# Editing a nanobody against a Desulfovibrio piger cation transporter domain

The target is a cation transporter dimerization domain-containing protein from Desulfovibrio piger.

Target sequence: IDPEERGDVQEEATPAQTAVAELAWKEVEQAVGREPLLCCAHGYHAYTLPVYGLCISFHCCVRHELSVEEAHQLTVRLEKKLRERLPLLGRILIHLEPPRTESAPLGK

Starting nanobody, numbered sequentially along the chain: QVQLVESGGGLVRTGGSLRLSCAASGSGLIFYAFKWYRQAPGLQREWIATIFGGLPPEYASSVEGRFTGSRENEETVYLYLNNLEPEDTAVYYCEVENIFTNESYWGQGTQVTVSS

The predicted pose of the binder on its target:
Amino acid sequence: IDPEERGDVQEEATPAQTAVAELAWKEVEQAVGREPLLCCAHGYHAYTLPVYGLCISFHCCVRHELSVEEAHQLTVRLEKKLRERLPLLGRILIHLEPPRTESAPLGK
Amino acid sequence: QVQLVESGGGLVRTGGSLRLSCAASGSGLIFYAFKWYRQAPGLQREWIATIFGGLPPEYASSVEGRFTGSRENEETVYLYLNNLEPEDTAVYYCEVENIFTNESYWGQGTQVTVSS
Repeated sequence: IDPEERGDVQEEATPAQTAVAELAWKEVEQAVGREPLLCCAHGYHAYTLPVYGLCISFHCCVRHELSVEEAHQLTVRLEKKLRERLPLLGRILIHLEPPRTESAPLGK
Repeated sequence: QVQLVESGGGLVRTGGSLRLSCAASGSGLIFYAFKWYRQAPGLQREWIATIFGGLPPEYASSVEGRFTGSRENEETVYLYLNNLEPEDTAVYYCEVENIFTNESYWGQGTQVTVSS
């Protein structure tokens, strides 16, 4: 049997680990929801790295084009808010996506 | 950095009860499980209970049914010791262990002595 077909899978998360990962997802939703420049948090992924502990990644869309500086400052602000709520988070990977291509005109 | 203080130990007669407390201070306590251990003279430290968040506590078979763990808040857990017997005489220790990294911290222990 091929080990990769058996799912040479990471150890399953414990109930405790799952509960904290779920709290982290709620904090992401709150942080993104409070940002006027962002929407649509999605693509959550929580994983454990031996040195870093609980790591998370997620995607969210910007509502309109941002400069590189603006995007950087935005992600720094998001990460700071998340770490204030969950101080022992390891890596936080934030993937900013371009504005949605739907034709709805936006005031901002 | 987490600091722990156990309390509530003492001398009690066989059949008696005690409530032990473990008070933690530090940041990120939701990342930690609280665990209780005990060590009788000359014996190895024995795990007896694990308490995490809202999940049901887990117990060693040697104490299940007599000891009950509970969590008052993020910083404090209790261990209720009921129907105590002389064999329960030990120093009781609290440990907090980060559930992701296994980093842990220990208190200095609280003595429980059960007389006949």

Every structure and every effect on binding described here comes from computation, not experiment.

## S27→V + F100→V

With S27→V + F100→V, does the binder become less sticky toward the target? Yes, it is predicted to be less sticky. In the parent sequence, S27 in CDR1 rests on target P87, while F100 in CDR3 lies against target Q17, V20, T48, G53 and L54. The variant cannot be placed reliably. Valine probably covers too little of that broad patch, though either edit could be responsible.

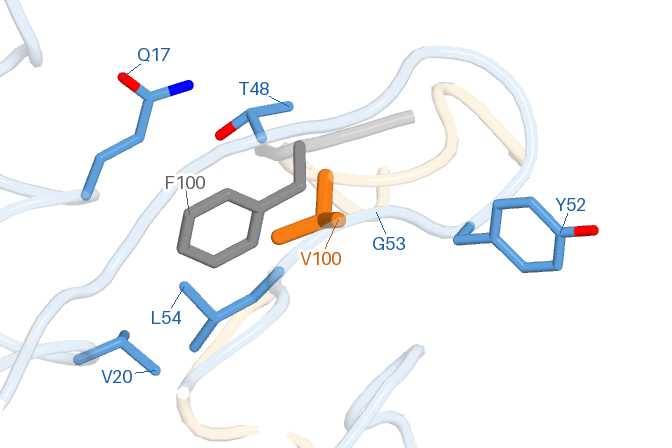
F100→V overlaid on the parent pose near target Q17, V20, T48 and L54, with the old side chain gray, the new one orange and target residues blue. Only one of the repeated predictions is pictured each time, with dashes for its possible hydrogen bonds; some don't hold up in repeat predictions, and the text doesn't count them.

## F100→T

Is F100→T harmful or helpful to the complex? Harmful, by prediction, and no dependable pose emerges. This edit stands alone, so we can infer that a small, polar threonine is a poor substitute for the ring that spans the target's helix and strands.

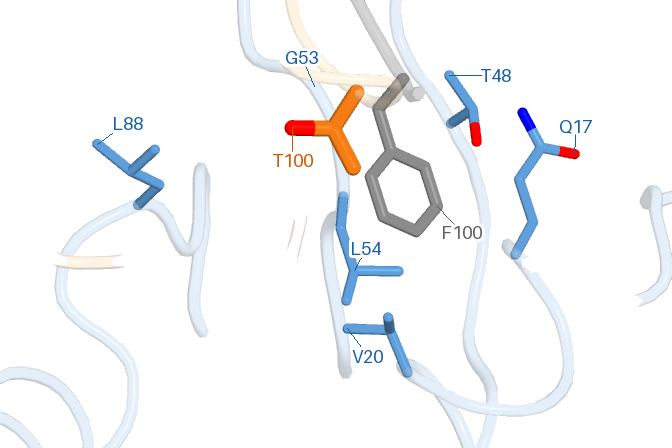
F100→T superimposed on the parent pose, with target Q17, V20, T48 and L54.

## Y32→F + I99→T

How does Y32→F + I99→T look for binding? Poor; predicted binding deteriorates. Binder Y32 in CDR1 touches target L88, and I99 in CDR3 meets target A16 and Q17, with a backbone hydrogen bond to Q17. The variant's placement is uncertain. Threonine offers less nonpolar surface than isoleucine, a plausible cost that we cannot separate from the other edit.

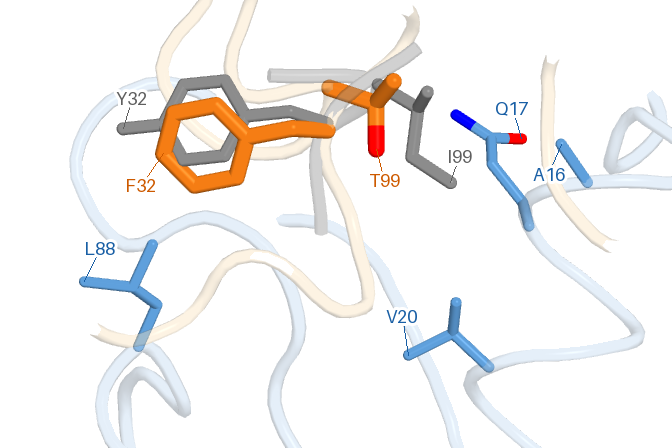
Y32→F + I99→T laid over the parent pose beside target A16, Q17, V20 and L88.

## L55→F

Does L55→F favour binding or disfavour it? The prediction disfavours it. Binder L55 in CDR2 sits against P15 and A16 of a target helix, and with phenylalanine no convincing pose is found. Both side chains are hydrophobic, so the larger, stiffer ring may simply fit less well.

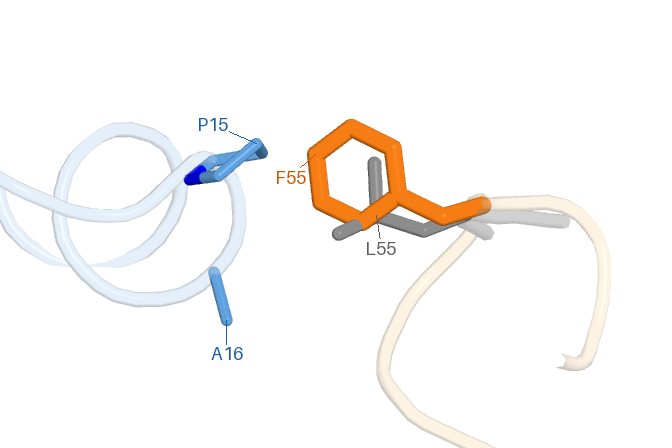
L55→F overlaid on the parent pose next to target P15 and A16.

## G28→L

Does G28→L make the binder less sticky? Yes, it is expected to. Binder G28 in CDR1 only grazes target P87 and L88, and leucine leaves the binding mode unresolved. There may be little room for a side chain, or the binder's loop may need glycine's flexibility.

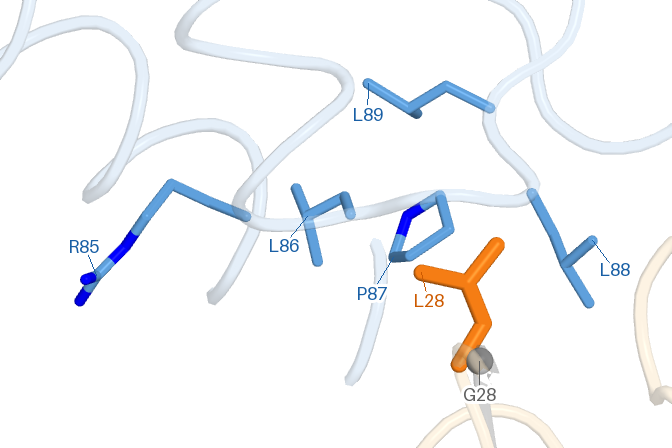
G28→L superimposed on the parent pose along target R85 to L89.

## G28→R + F100→I

Is G28→R + F100→I harmful or helpful? Harmful, in the model, with no trustworthy pose. Arginine adds bulk and charge beside target P87 and L88, while isoleucine removes the ring from the patch around target V20 and L54. Both positions have already proved sensitive, so either may contribute.

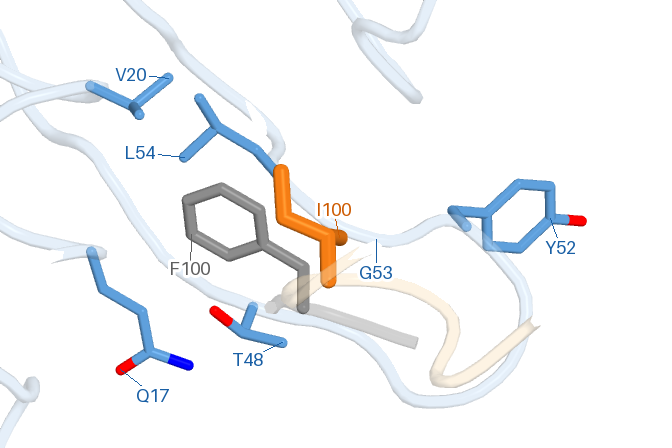
F100→I laid over the parent pose near target Q17, V20, T48 and L54.

## S27→R + F52→Y

How does S27→R + F52→Y look for binding? Very promising: predicted binding improves greatly. Binder R27 rests on target P87 as serine did. In CDR2, binder F52 touched target A16 and V20, whereas tyrosine keeps only A16. These contacts do not explain so large a gain, and neither edit can take sole credit. Both enter the parent sequence.

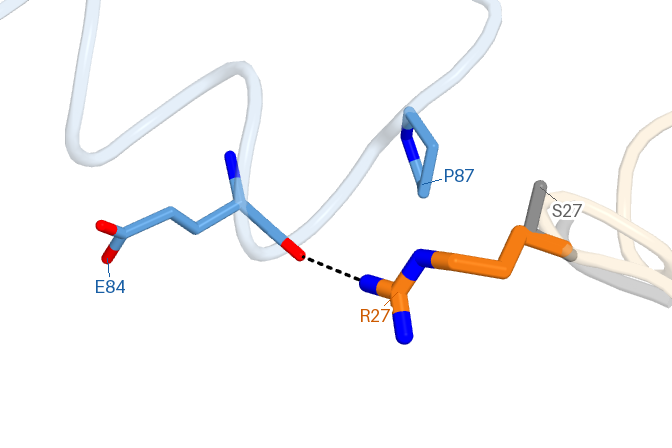
S27→R with target E84 and P87.

## L55→R + F100→G

Does L55→R + F100→G favour binding or disfavour it? It strongly disfavours predicted binding, and the binder has no clear seat. Arginine brings a charge to nonpolar target P15 and A16, while glycine removes the whole side chain that reached target V20 and L54. Both edits plausibly sacrifice hydrophobic contact.

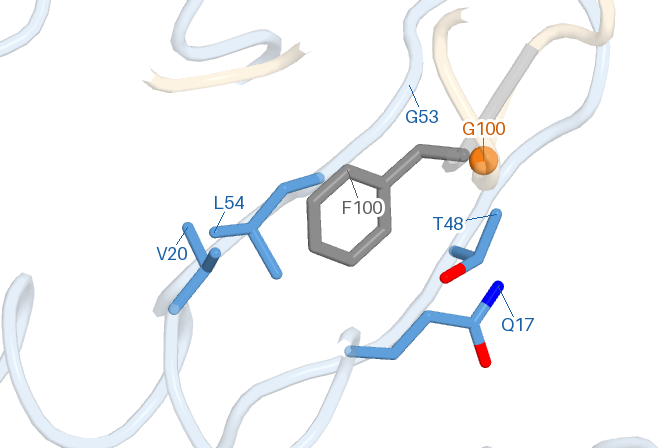
F100→G overlaid on the parent pose with target Q17, V20, T48 and L54.

## F100→K

With F100→K, does the binder become less sticky? Yes, far less in the prediction, and its position becomes uncertain. Lysine is long, but it lacks a flat face, and its charge is costly to bury near target V20 and L54. Length alone apparently cannot replace the ring.

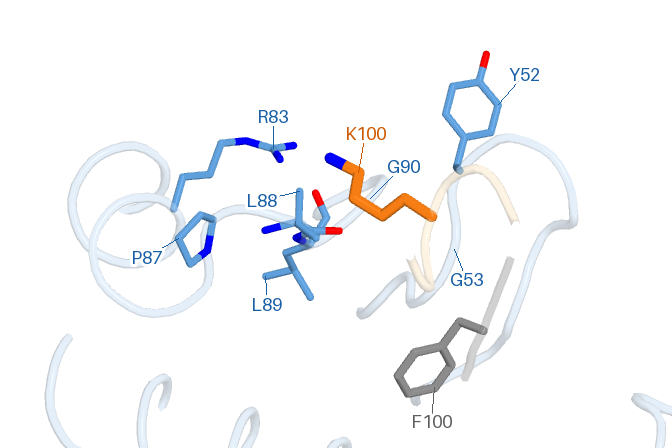
F100→K superimposed on the parent pose, with target Y52, G53 and P87 to G90.

## F31→V + I99→F

Is F31→V + I99→F harmful or helpful? It is predicted to be very harmful. Binder F31 in CDR1 bridges target V20, L54, L86, L88 and L89, a hydrophobic cluster that valine would struggle to fill. A ring replacing binder I99 might also crowd target A16 and Q17. Without a reliable pose, both remain conjectures.

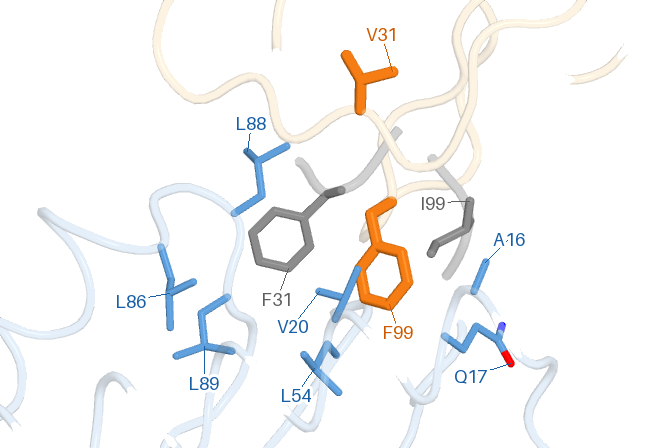
F31→V + I99→F laid over the parent pose among target A16, Q17, V20, L54, L86, L88 and L89.

## G53→V

How does G53→V look for binding? Promising: computed binding improves. The binder's G53 in CDR2 has no lasting contact with the target, but valine reaches target V20. Because this edit comes alone, the new hydrophobic contact is a likely reason for the gain. V53 joins the parent sequence.

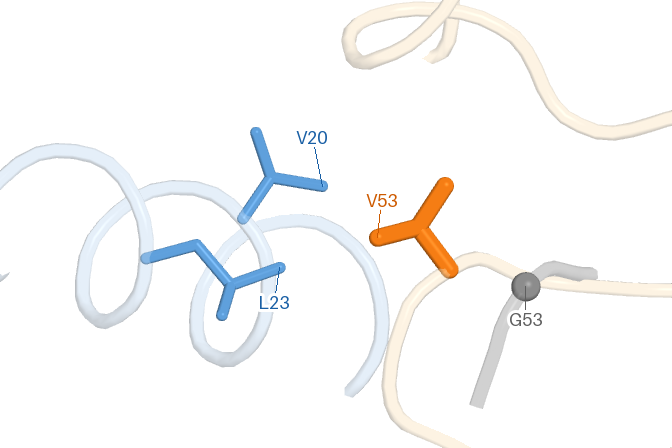
The binder's G53→V beside target V20 and L23.

## Y52→W + F100→Y

Does Y52→W + F100→Y favour binding or disfavour it? The model strongly disfavours it. Binder W52 touches target A16 just as tyrosine did. Binder Y100 keeps target Q17, T48, G53 and L54 and gains a hydrogen bond to the Q17 backbone, but loses V20. That bond may not repay the cost of burying a hydroxyl, though tryptophan could share the blame.

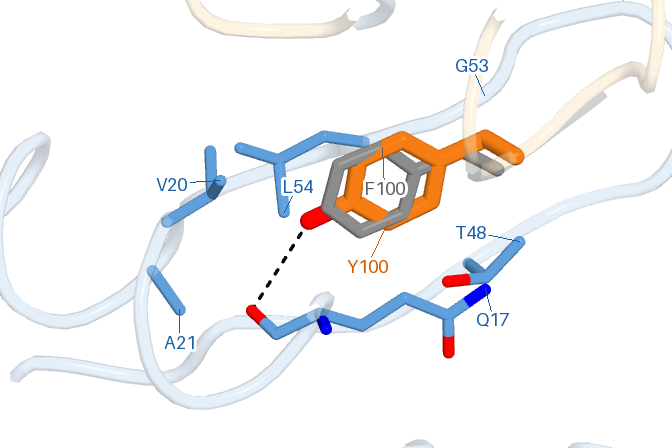
F100→Y among target Q17, V20, A21, T48, G53 and L54.

## N98→I + F100→L

Does N98→I + F100→L leave the binder less sticky? Yes, it is predicted to be much less sticky, with no settled pose. Binder N98 in CDR3 only brushes target L88, so it has little direct contact to lose. Leucine at 100 stays hydrophobic but may cover the patch around target V20 and L54 less well than a ring. The two effects are not separated.

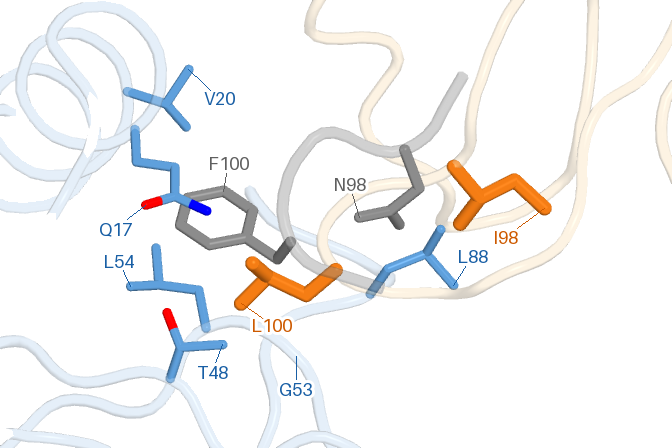
N98→I + F100→L overlaid on the parent pose near target Q17, V20, L54 and L88.

## Y32→F + N102→K

Is Y32→F + N102→K harmful or helpful? Helpful, according to the prediction. Binder F32 keeps tyrosine's contact with target L88, and position 102 in CDR3 makes no steady contact as either residue. Dropping a hydroxyl beside a leucine is chemically reasonable, but the contacts do not reveal which edit helps. Both enter the parent sequence. Y32→F is evidently tolerable here, which casts suspicion on its earlier partner, I99→T.

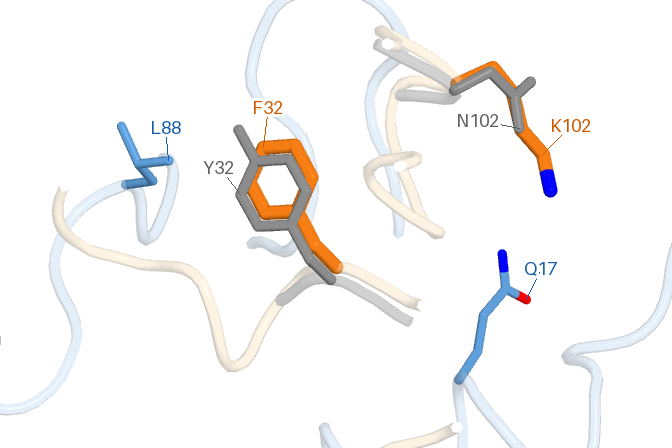
Y32→F + N102→K with target Q17 and L88.

## F31→L + F100→Y

How does F31→L + F100→Y look for binding? Very poor; modelled binding deteriorates sharply. Binder L31 retains target L88 but loses V20, L54, L86 and L89. Binder Y100 again trades target V20 for a hydrogen bond to the Q17 backbone. Both edits withdraw from V20, and the thinner hydrophobic core probably accounts for the decline.

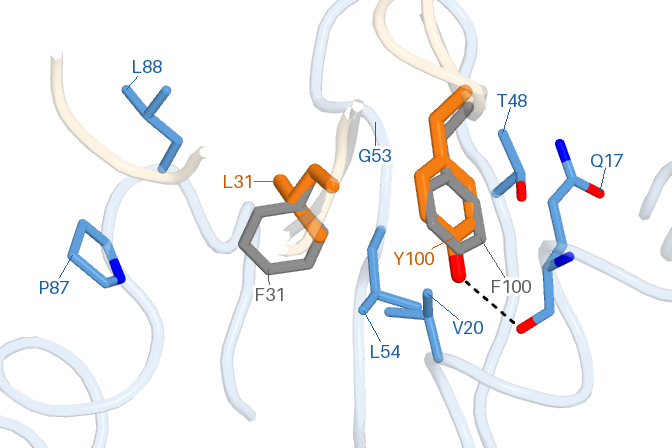
F31→L + F100→Y near target Q17, V20, T48, L54, P87 and L88.

## Y52→L + L55→I

Does Y52→L + L55→I favour binding or disfavour it? It is expected to disfavour it. Binder L52 still meets target A16, and I55 still meets P15 and A16. Yet the unedited binder V53 loses target V20, suggesting that one or both edits shift CDR2 enough to undo a neighbour's contact.

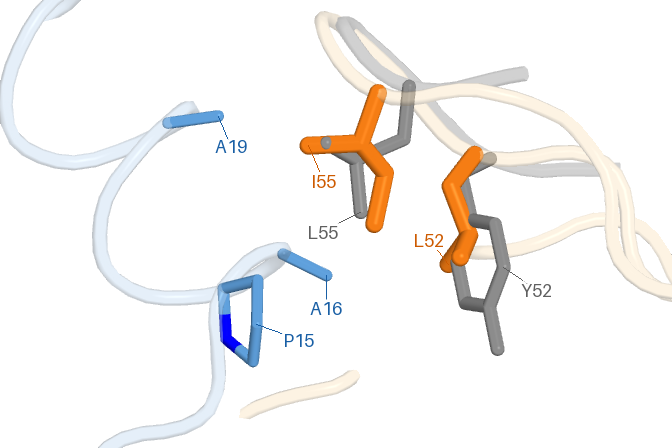
Y52→L + L55→I beside target P15, A16 and A19.

## G28→K + F100→L

With G28→K + F100→L, does the binder become less sticky? Yes, far less by computation, and it cannot be positioned with confidence. Lysine replaces the compact glycine beside target P87 and L88, and leucine again replaces the ring near target L54. Neither the glycine nor the ring has been replaced without a predicted loss, so both edits are suspect.

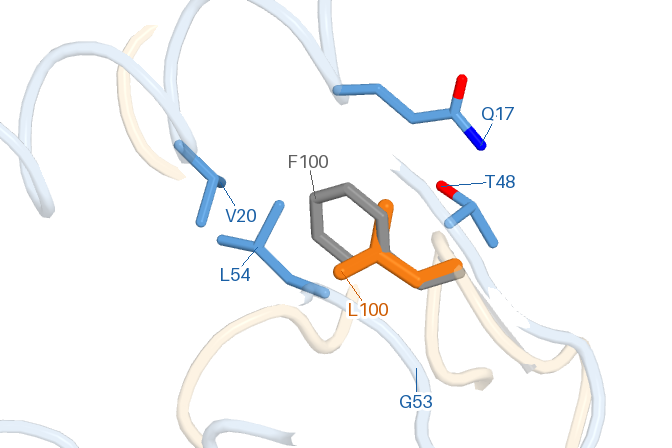
F100→L laid over the parent pose with target Q17, V20, T48 and L54.

## Y52→R + I99→L

Is Y52→R + I99→L harmful or helpful? Very harmful, the model suggests. Binder R52 keeps target A16. In the parent sequence, I99 now lies against target A16, Q17 and V20; leucine holds A16 and the backbone hydrogen bond to Q17 but gives up the other packing. Binder I30 also loses target L23, and V53 loses V20. The grip on the target helix seems to loosen broadly, through either edit or both.

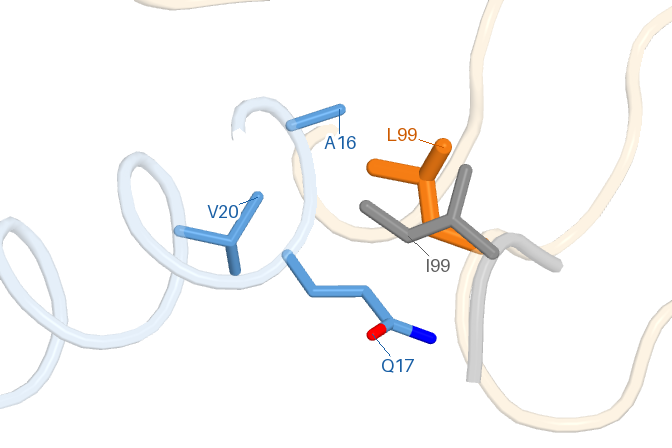
I99→L next to target A16, Q17 and V20.

## L55→N + F100→A

How does L55→N + F100→A look for binding? Very poor; predicted binding falls steeply and no credible pose remains. Asparagine puts a polar amide where leucine met target P15 and A16, and alanine is too short to span target V20, T48 and L54. Each probably removes useful nonpolar contact.

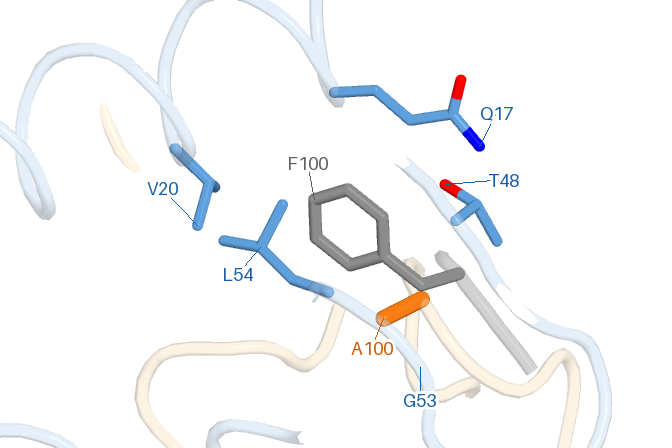
F100→A superimposed on the parent pose near target Q17, V20, T48 and L54.

## What this target wants from a binder

The best design carries S27→R + Y32→F + F52→Y + G53→V + N102→K. It has a confidently modelled interface and is predicted to bind far better than the starting nanobody.

Final sequence: QVQLVESGGGLVRTGGSLRLSCAASGRGLIFFAFKWYRQAPGLQREWIATIYVGLPPEYASSVEGRFTGSRENEETVYLYLNNLEPEDTAVYYCEVENIFTKESYWGQGTQVTVSS

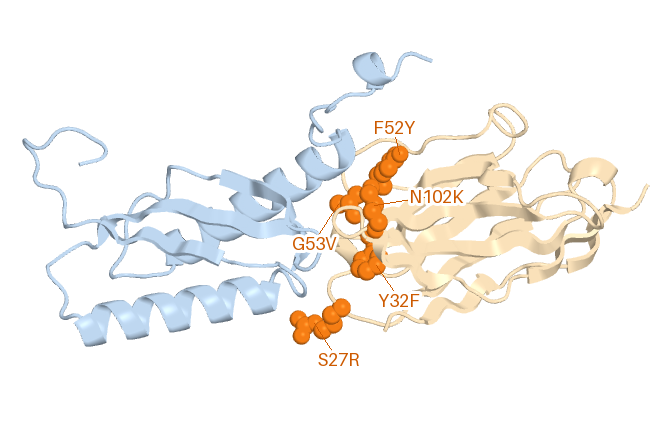
The final complex, with the target pale blue, the binder pale orange and side chains that differ from the start as orange spheres.

The predictions favour a largely hydrophobic interface centred on target V20. Binder F100 spans from that helix to target T48, G53 and L54, while F31 links V20 and L54 to the L86–L89 loop. Phenylalanine is preferred at both, with firmer evidence at 100, where edits were tested alone.

Around this core, the predictions favour medium-sized aliphatic side chains on the binder: I99 against target A16, Q17 and V20, V53 against V20, and L55 against P15 and A16. Binder I30, never edited, adds target L23 and L86. At the edges, R27 on target P87 with Y52 on target A16, and F32 on target L88 with K102, are supported only as pairs.

The predictions argue against a side chain at binder position 28, a ring at 55, and smaller, polar or charged replacements for the core phenylalanines. They also warn against trading contact with target V20 for a hydrogen bond, since the designs that make this trade are both expected to bind far more weakly.